Engineer: The target is UPF0251 protein US54_C0010G0013, with this sequence: MRPKLRRCLRFKPNVYYFKPQGIPLRQLEEVVILPDELEALKLYEVDGLDQKKAAVKMKISQPTFARILDSAIKKVVLAIIKGKSIRIEEK

The starting antibody Fv is: VH: QVQLVQSGAEVKKPGASVKVSCKASGYTFTDYTIHWVRQAPGQGLEWVGWIIISEDVTFYAQKFRGRVTMTRDTSISTAYMELSRLRSDDTAVYYCARPKLLLPSPNGGQDPWGRGTLVTVSS VL: QAVLTQPPSVSGAPGQRVTISCTGSSSKSGFGPYIHWYQQLPGTAPKLLIYENSNRPSGVPDRFSGSKSGTSASLAITGLQAEDEADYYCQSSPLLGILQVFGGGTQLTVL

Backbone model:
């Protein structure tokens, strides 16, 4: 069985934590954005690459990119709507 | 095949409520978001809101907040939109639609659409 | 409030090329990275024509094409046919798809 190629994760954020204002962190549910989820968000929502081109940049299949992107978008959307904190996991 | 089958036309008086159903088939219902879009006679498309089926999380266009409720029943693969305190300008065809892409997020173009449910509000 | 502006109508003769524009009201808030296009024949539900700016679903002829540049997007129809007479809508999904915005629609008349 061939080992999978490593994902290419180039984006390095300046900030690793976001929360609703005025609520102590210990009272908030937390959503964790994984490094590949952050890269997918950057390539798709910021750089405007379609899923095929973004997947090439990450050196993964387009179906794999779609799953990562969906998880990432869902996590951020739910955090905004439900008032959760967001932590970006380091690589 | 992937289908969205909507409930039949409704005639309501001002002040009443209406609940429209949208039964999904041909795919895993919990994998997708359902959008609701309306079209008044001779007018354009107007987004009402969406529901992320797996999470039971909704978001409504500002115009409808406080009057619209979107729900789903995963046991029968059916989404619902209820609009209360109806006015004559709520007369429209109400569509449900599903994102084309295999993503439960609210993103993406809508394919397929239901055939629409005409709701007529008249005194 | 985000607004997508389309011309109310366009027309063309059979065989000609027409374009339909879709312009966002603000570059910062109302015009996410992707535009989708729908065709609506009279008395029917909208049908997805173009998604993610330029992709065609299966069954959509290649004489339909889409493009996007900045806050402006365009649907092009070449080899215009009588059956193309319909209403056309653009859509954006700003804020990671939390918001959904439709253009006002364009009525295409085939002369």
């Amino acid at each position: 069985m061939r080992p999978k190629l490593r994902r290419c994760l180039r984006f390095k954020p300046n900030v690793y934590y976001f929360k609703p204002q005025g609520i102590p962190l210990r009272q908030l549910e937390e959503v964790v954005i994984l490094p590949d989820e952050l890269e997918a968000l950057k390539l798709y929502e910021v750089d405007g690459l379609d899923q095929k081109k973004a997947a090439v940049k990450m050196k993964i299949s387009q179906p794999t990119f779609a799953r990562i992107l969906d998880s990432a978008i869902k996590k951020v959307v739910l955090a905004i709507i439900k008032g959760k904190s967001i932590r970006i996991e380091e690589k | 095949q992937v289908q969205l089958v909507q409930s039949g036309a409704e005639v309501k008086k001002p002040g009443a409520s209406v609940k429209v159903s949208c039964k999904a088939s041909g795919y895993t219902f919990t994998d997708y978001t359902i959008h609701w879009v309306r079209q008044a006679p001779g007018q354009g498309l107007e987004w009402v809101g969406w529901i992320i089926i797996s999470e039971d999380v909704t978001f409504y266009a500002q115009k409808f907040r406080g009057r619209v409720t979107m729900t789903r029943d995963t046991s029968i693969s059916t989404a619902y939109m209820e609009l209360s305190r109806l006015r004559s300008d709520d007369t429209a065809v109400y569509y449900c639609a599903r994102p084309k892409l295999l993503l439960p997020s609210p993103n993406g173009g809508q394919d397929p659409w239901g055939r629409g449910t005409l709701v007529t509000v008249s005194s | 409030q985000a607004v997508l502006t389309q011309p109310p109508s366009v027309s063309g003769a059979p065989g000609q090329r027409v374009t339909i524009s879709c312009t966002g009201s603000s570059s910062k808030s109302g015009f996410g990275p992707y535009i989708h296009w729908y065709q609506q024949l009279p008395g029917t539900a909208p049908k997805l024509l173009i998604y993610e700016n330029s992709n065609r679903p299966s069954g959509v002829p290649d004489r339909f094409s889409g493009s996007k540049s900045g806050t402006s997007a365009s649907l092009a129809i070449t080899g215009l046919q009588a059956e193309d007479e319909a209403d056309y809508y653009c859509q954006s999904s700003p804020l990671l798809g939390i918001l959904q915005v439709f253009g006002g629609g364009t009525q295409l008349t085939v002369l």

Analyst: All structures and outcomes here are computed predictions, not laboratory measurements.

Engineer: Numbering each chain sequentially, what does heavy-chain Val57 to Lys do?

Analyst: Val57, in CDR-H2, rests against target Leu78 and Ile81. Predicted binding is weaker than for the starting design, so Val stays. The lysine cannot be placed reliably, but its charge probably suits this hydrophobic helix surface poorly.

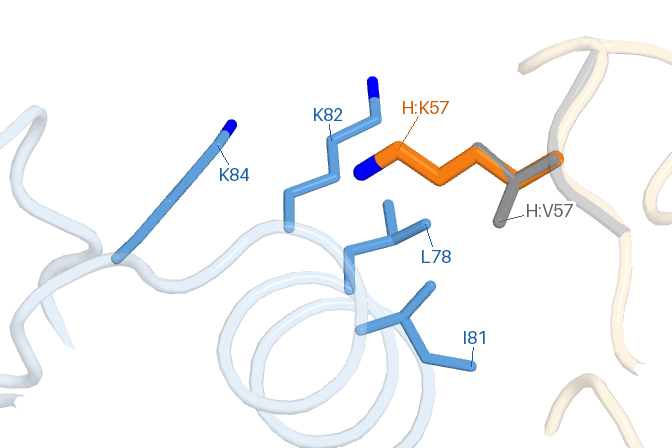
Heavy-chain Val57 to Lys, overlaid on the earlier pose, with the old side chain gray, the new one orange, and target Leu78, Ile81, Lys82 and Lys84 blue. The close-ups each come from a single predicted structure, whose polar contacts are dashed; only those that persist from model to model count as bonds in the text.

Engineer: What about light-chain Ile98 to Leu?

Analyst: This CDR-L3 residue touches target Val77 and Ile80. Predicted binding is about the same, and Ile is kept. Leu meets target Ile81 instead, apparently trading one hydrophobic contact for another.

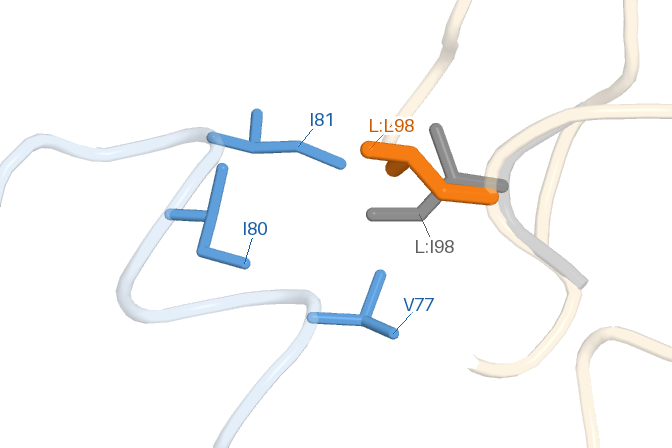
Light-chain Ile98 to Leu, beside target Val77, Ile80 and Ile81.

Engineer: And heavy-chain Trp50 to Ser?

Analyst: Trp50, in CDR-H2, covers target Val77 and Ile81. The mutant has weaker predicted binding and is set aside. Its pose is uncertain, though a small polar serine is unlikely to replace the ring's broad nonpolar surface.

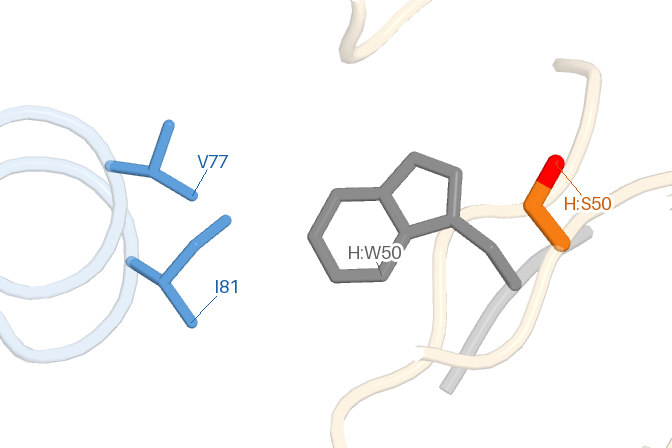
Heavy-chain Trp50 to Ser, with target Val77 and Ile81.

Engineer: How does heavy-chain Thr58 to Glu fare?

Analyst: Thr58, in the same loop, only grazes target Ile81. Predicted binding is essentially unchanged, so Thr remains. Glu finds no lasting partner on the target, suggesting that this side chain contributes little.

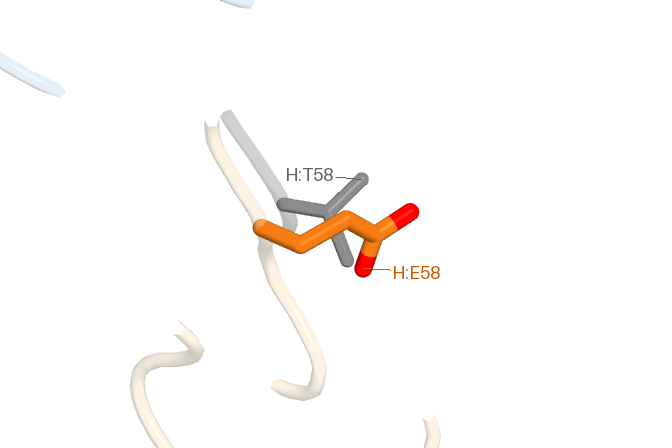
Heavy-chain Thr58 to Glu, with no target residue near enough to draw.

Engineer: What happens with heavy-chain Leu101 to Phe?

Analyst: Leu101, in CDR-H3, just brushes target Gln51. Predicted binding is stronger, making this the best design so far. Phe itself only skims target Gln51 and Gln62. Further along the loop, heavy-chain Ser105 gains a hydrogen bond to target Asp70 and contact with Lys74, while heavy-chain Asn107 meets target Ile73. The ring may help indirectly, by altering how the loop sits.

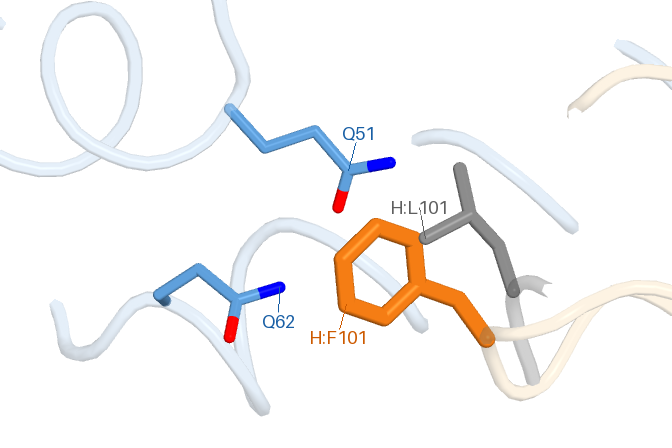
Heavy-chain Leu101 to Phe, near target Gln51 and Gln62.

Engineer: With that Phe carried forward, what does light-chain Ile98 to Leu do?

Analyst: Ile98 still lies against target Val77 and Ile80. This time predicted binding is weaker, so Ile stays. Leu again moves to target Ile81, but now heavy-chain Ser54 loses its hydrogen bond to target Lys74, and heavy-chain Ser105 and Pro106 lose their packing against target Lys74 and Val77, respectively. The cost of this change seems to depend on how the heavy-chain loops are arranged.

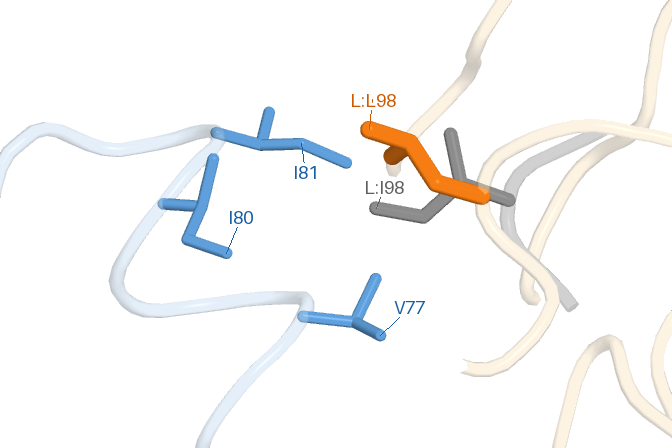
Light-chain Ile98 to Leu, with target Val77, Ile80 and Ile81.

Engineer: What about light-chain Glu52 to Leu?

Analyst: Glu52, in CDR-L2, hydrogen-bonds to target Tyr44 and Gln51 and also leans on that tyrosine. Predicted binding is far weaker, and Glu is retained. No dependable pose emerges, but a leucine side chain cannot form those hydrogen bonds, which likely explains the large loss.

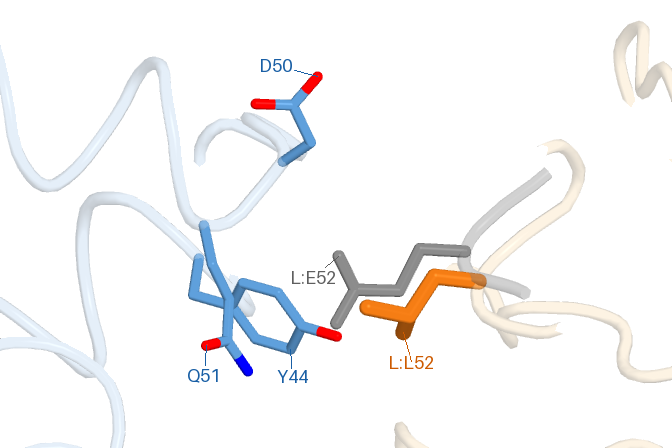
Light-chain Glu52 to Leu, beside target Tyr44, Asp50 and Gln51.

Engineer: And heavy-chain Leu102 to Tyr?

Analyst: Leu102, in CDR-H3, lightly touches target Ala66, Arg67 and Asp70. This mutant is predicted to bind more weakly, so Leu stays. Tyr settles against target Asp70, but the contacts that heavy-chain Ser105 and Asn107 gained with Phe101 disappear. The larger side chain may push the loop out of position.

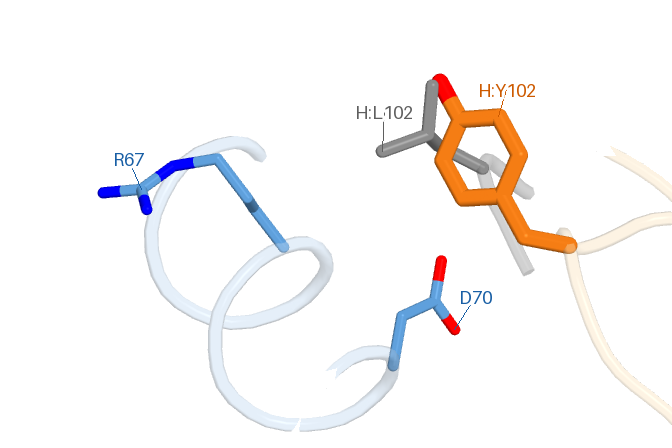
Heavy-chain Leu102 to Tyr, near target Arg67 and Asp70.

Engineer: What does light-chain Tyr34 to His do?

Analyst: Tyr34, in CDR-L1, lies against target Tyr44, Gly48 and Leu49 and hydrogen-bonds to their backbone. Predicted binding comes out stronger, so His joins the best design so far. It keeps the bonds to target Tyr44 and Leu49 and the packing against Tyr44 and Gly48. Light-chain Asn55 gains a hydrogen bond to target Asp50, although heavy-chain Ser105 and Pro106 lose contacts. Perhaps the smaller polar ring lets the light chain fit this target loop better.

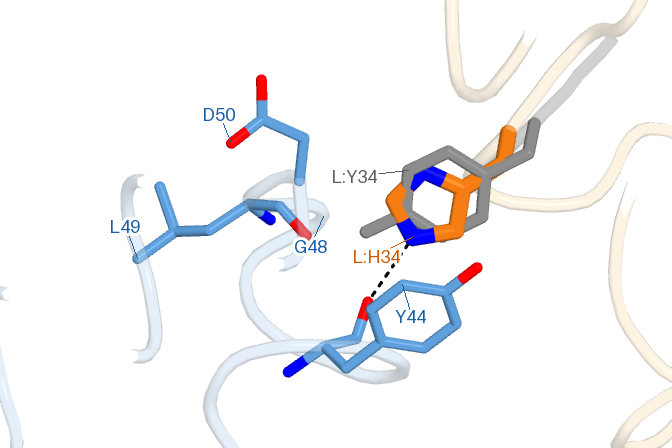
Light-chain Tyr34 to His, with target Tyr44, Gly48, Leu49 and Asp50.

Engineer: On that design, what about heavy-chain Asp111 to Phe?

Analyst: Asp111, in CDR-H3, has no consistent contact with the target. The mutant shows stronger predicted binding and becomes the best design so far. Phe111 has no such contact either, but heavy-chain Phe101 now sits against target Ile73 and Lys74. Meanwhile, heavy-chain Pro104 leaves target Asp70, and hydrogen bonds are lost from heavy-chain Asn107 to target Glu45 and from light-chain His34 to target Leu49. This suggests a rearranged CDR-H3, though the contacts alone do not explain the gain.

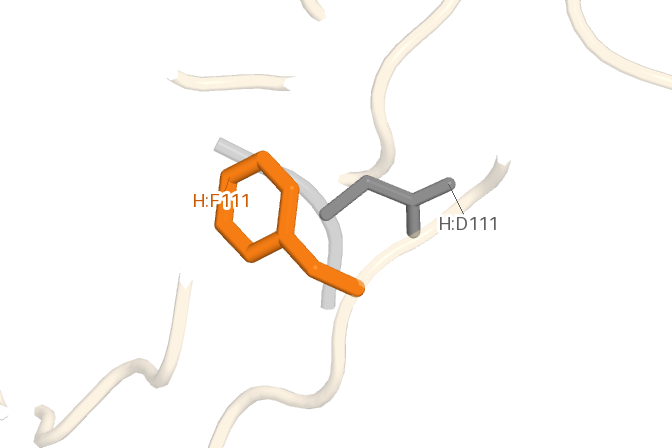
Heavy-chain Asp111 to Phe, with no target residue close enough to show.

Engineer: How does light-chain Ile98 to Phe compare?

Analyst: Ile98 now rests on target Val77. Predicted binding holds about level, so Ile is kept. Phe reaches target Val77, Ile80 and Ile81, while light-chain Glu52 loses its packing against target Gln51. The patch seems to accommodate a ring without rewarding it.

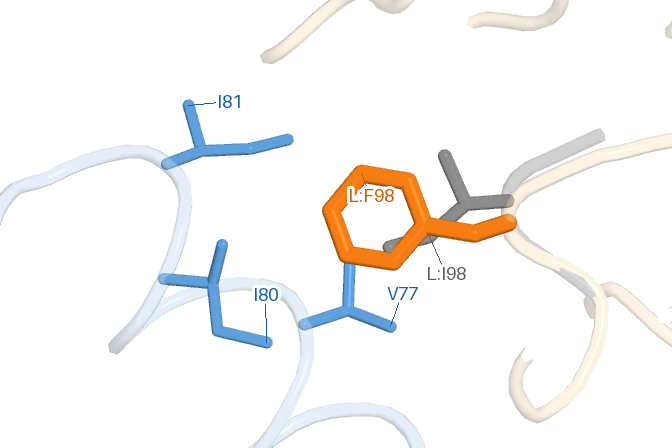
Light-chain Ile98 to Phe, beside target Val77, Ile80 and Ile81.

Engineer: And heavy-chain Ser54 to Asp?

Analyst: Ser54, in CDR-H2, hydrogen-bonds to target Lys74. There is little difference in predicted binding, and Ser remains. Asp forms a salt bridge with that lysine, and light-chain His34 regains its bond to the backbone of target Leu49. The cost of stripping water from the charges may offset their attraction.

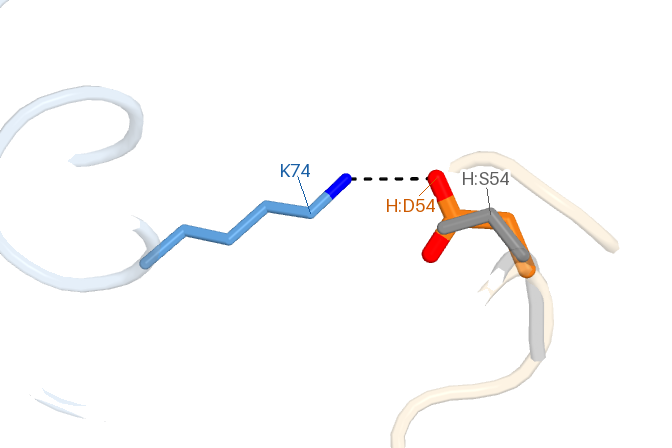
Heavy-chain Ser54 to Asp, with target Lys74.

Engineer: What happens with light-chain Leu99 to Ile?

Analyst: Leu99, in CDR-L3, does not steadily engage the target. Predicted binding is much the same, so Leu stays. Ile does not engage it either, which fits a conservative change outside the contact surface.

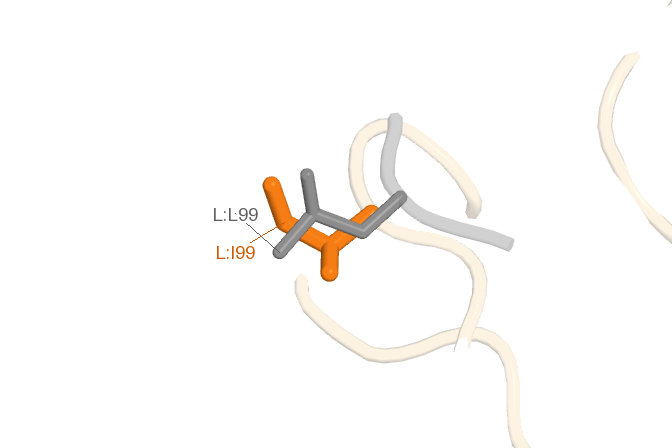
Light-chain Leu99 to Ile, with no target residue within drawing range.

Engineer: What about light-chain Lys28 to Asn?

Analyst: Lys28, in CDR-L1, lacks a regular partner on the target. The change leaves predicted binding about where it was and is not adopted. Asn also lacks a partner, although light-chain His34 recovers its bond to the backbone of target Leu49. The positive charge here appears dispensable.

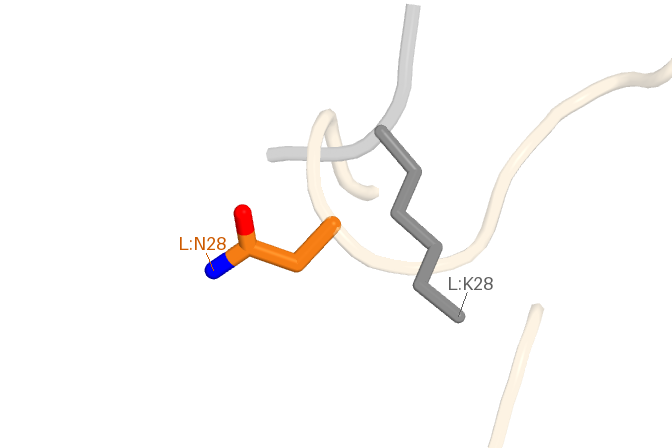
Light-chain Lys28 to Asn, with the old binder overlaid on the new pose and no target residue near enough to draw.

Engineer: And light-chain Pro33 to His?

Analyst: Pro33, in CDR-L1, sits against target Glu45 and Gly48. Predicted binding is roughly unchanged, so Pro stays. His keeps that packing and hydrogen-bonds to the backbone of target Glu45 and Val46. Light-chain His34 trades its backbone partner, target Tyr44, for Gly48 and Leu49, while light-chain Glu52 comes close to the like charge of target Asp50. The gains and penalties may cancel.

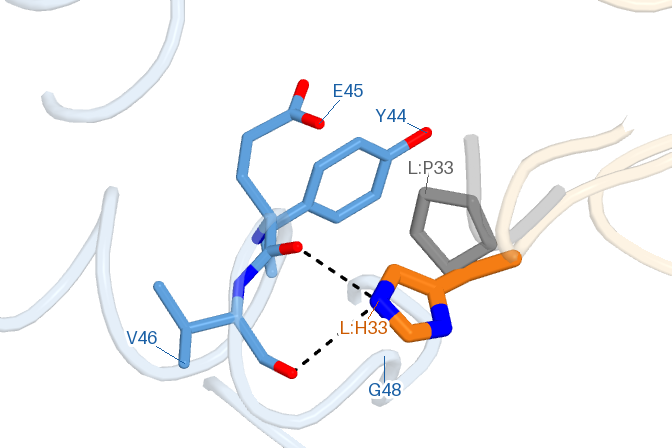
Light-chain Pro33 to His, near target Tyr44, Glu45, Val46 and Gly48.

Engineer: Which design is best overall?

Analyst: The one combining heavy-chain Leu101 to Phe, light-chain Tyr34 to His and heavy-chain Asp111 to Phe. Its predicted binding is far stronger than the starting design's, and its interface is modelled with confidence. Its sequence is: VH: QVQLVQSGAEVKKPGASVKVSCKASGYTFTDYTIHWVRQAPGQGLEWVGWIIISEDVTFYAQKFRGRVTMTRDTSISTAYMELSRLRSDDTAVYYCARPKFLLPSPNGGQFPWGRGTLVTVSS VL: QAVLTQPPSVSGAPGQRVTISCTGSSSKSGFGPHIHWYQQLPGTAPKLLIYENSNRPSGVPDRFSGSKSGTSASLAITGLQAEDEADYYCQSSPLLGILQVFGGGTQLTVL

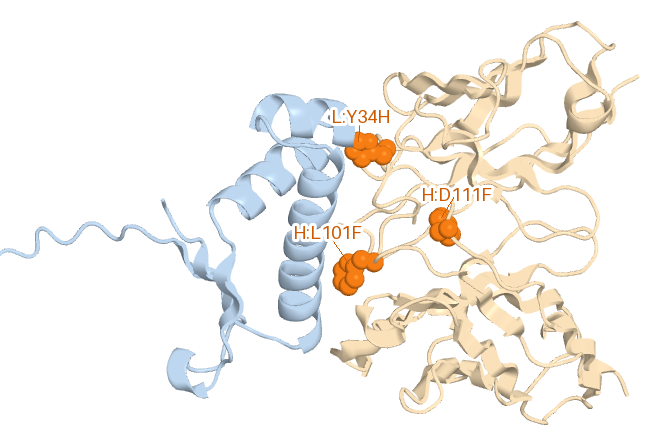
The whole final complex, with the target pale blue, the binder pale orange, and side chains that differ from the start as orange spheres.

Engineer: What does this target want from a binder?

Analyst: The predictions favor hydrophobic cover along the target helix bearing Ile73, Val77, Leu78 and Ile81. Heavy-chain Trp50 and Val57 supply it, alongside Ile52, Phe59, Phe101, Leu102 and Leu103, with light-chain Leu96 and Ile98 completing the patch. Beside it, target Lys74 accepts either Ser or Asp at heavy-chain position 54.

Around target Tyr44 and the stretch from Gly48 to Gln51, they favor hydrogen-bonding partners: Glu at light-chain position 52, and His over Tyr at light-chain position 34. In CDR-H3, they prefer Phe at heavy-chain positions 101 and 111, possibly for its effect on loop shape.

They disfavor Lys at heavy-chain position 57, Ser at 50 and Tyr at 102, Leu at light-chain position 98 in the design with heavy-chain Phe101 as its only change, and above all a nonpolar Leu in place of light-chain Glu52. Extra contacts alone, even a salt bridge, do not ensure stronger predicted binding.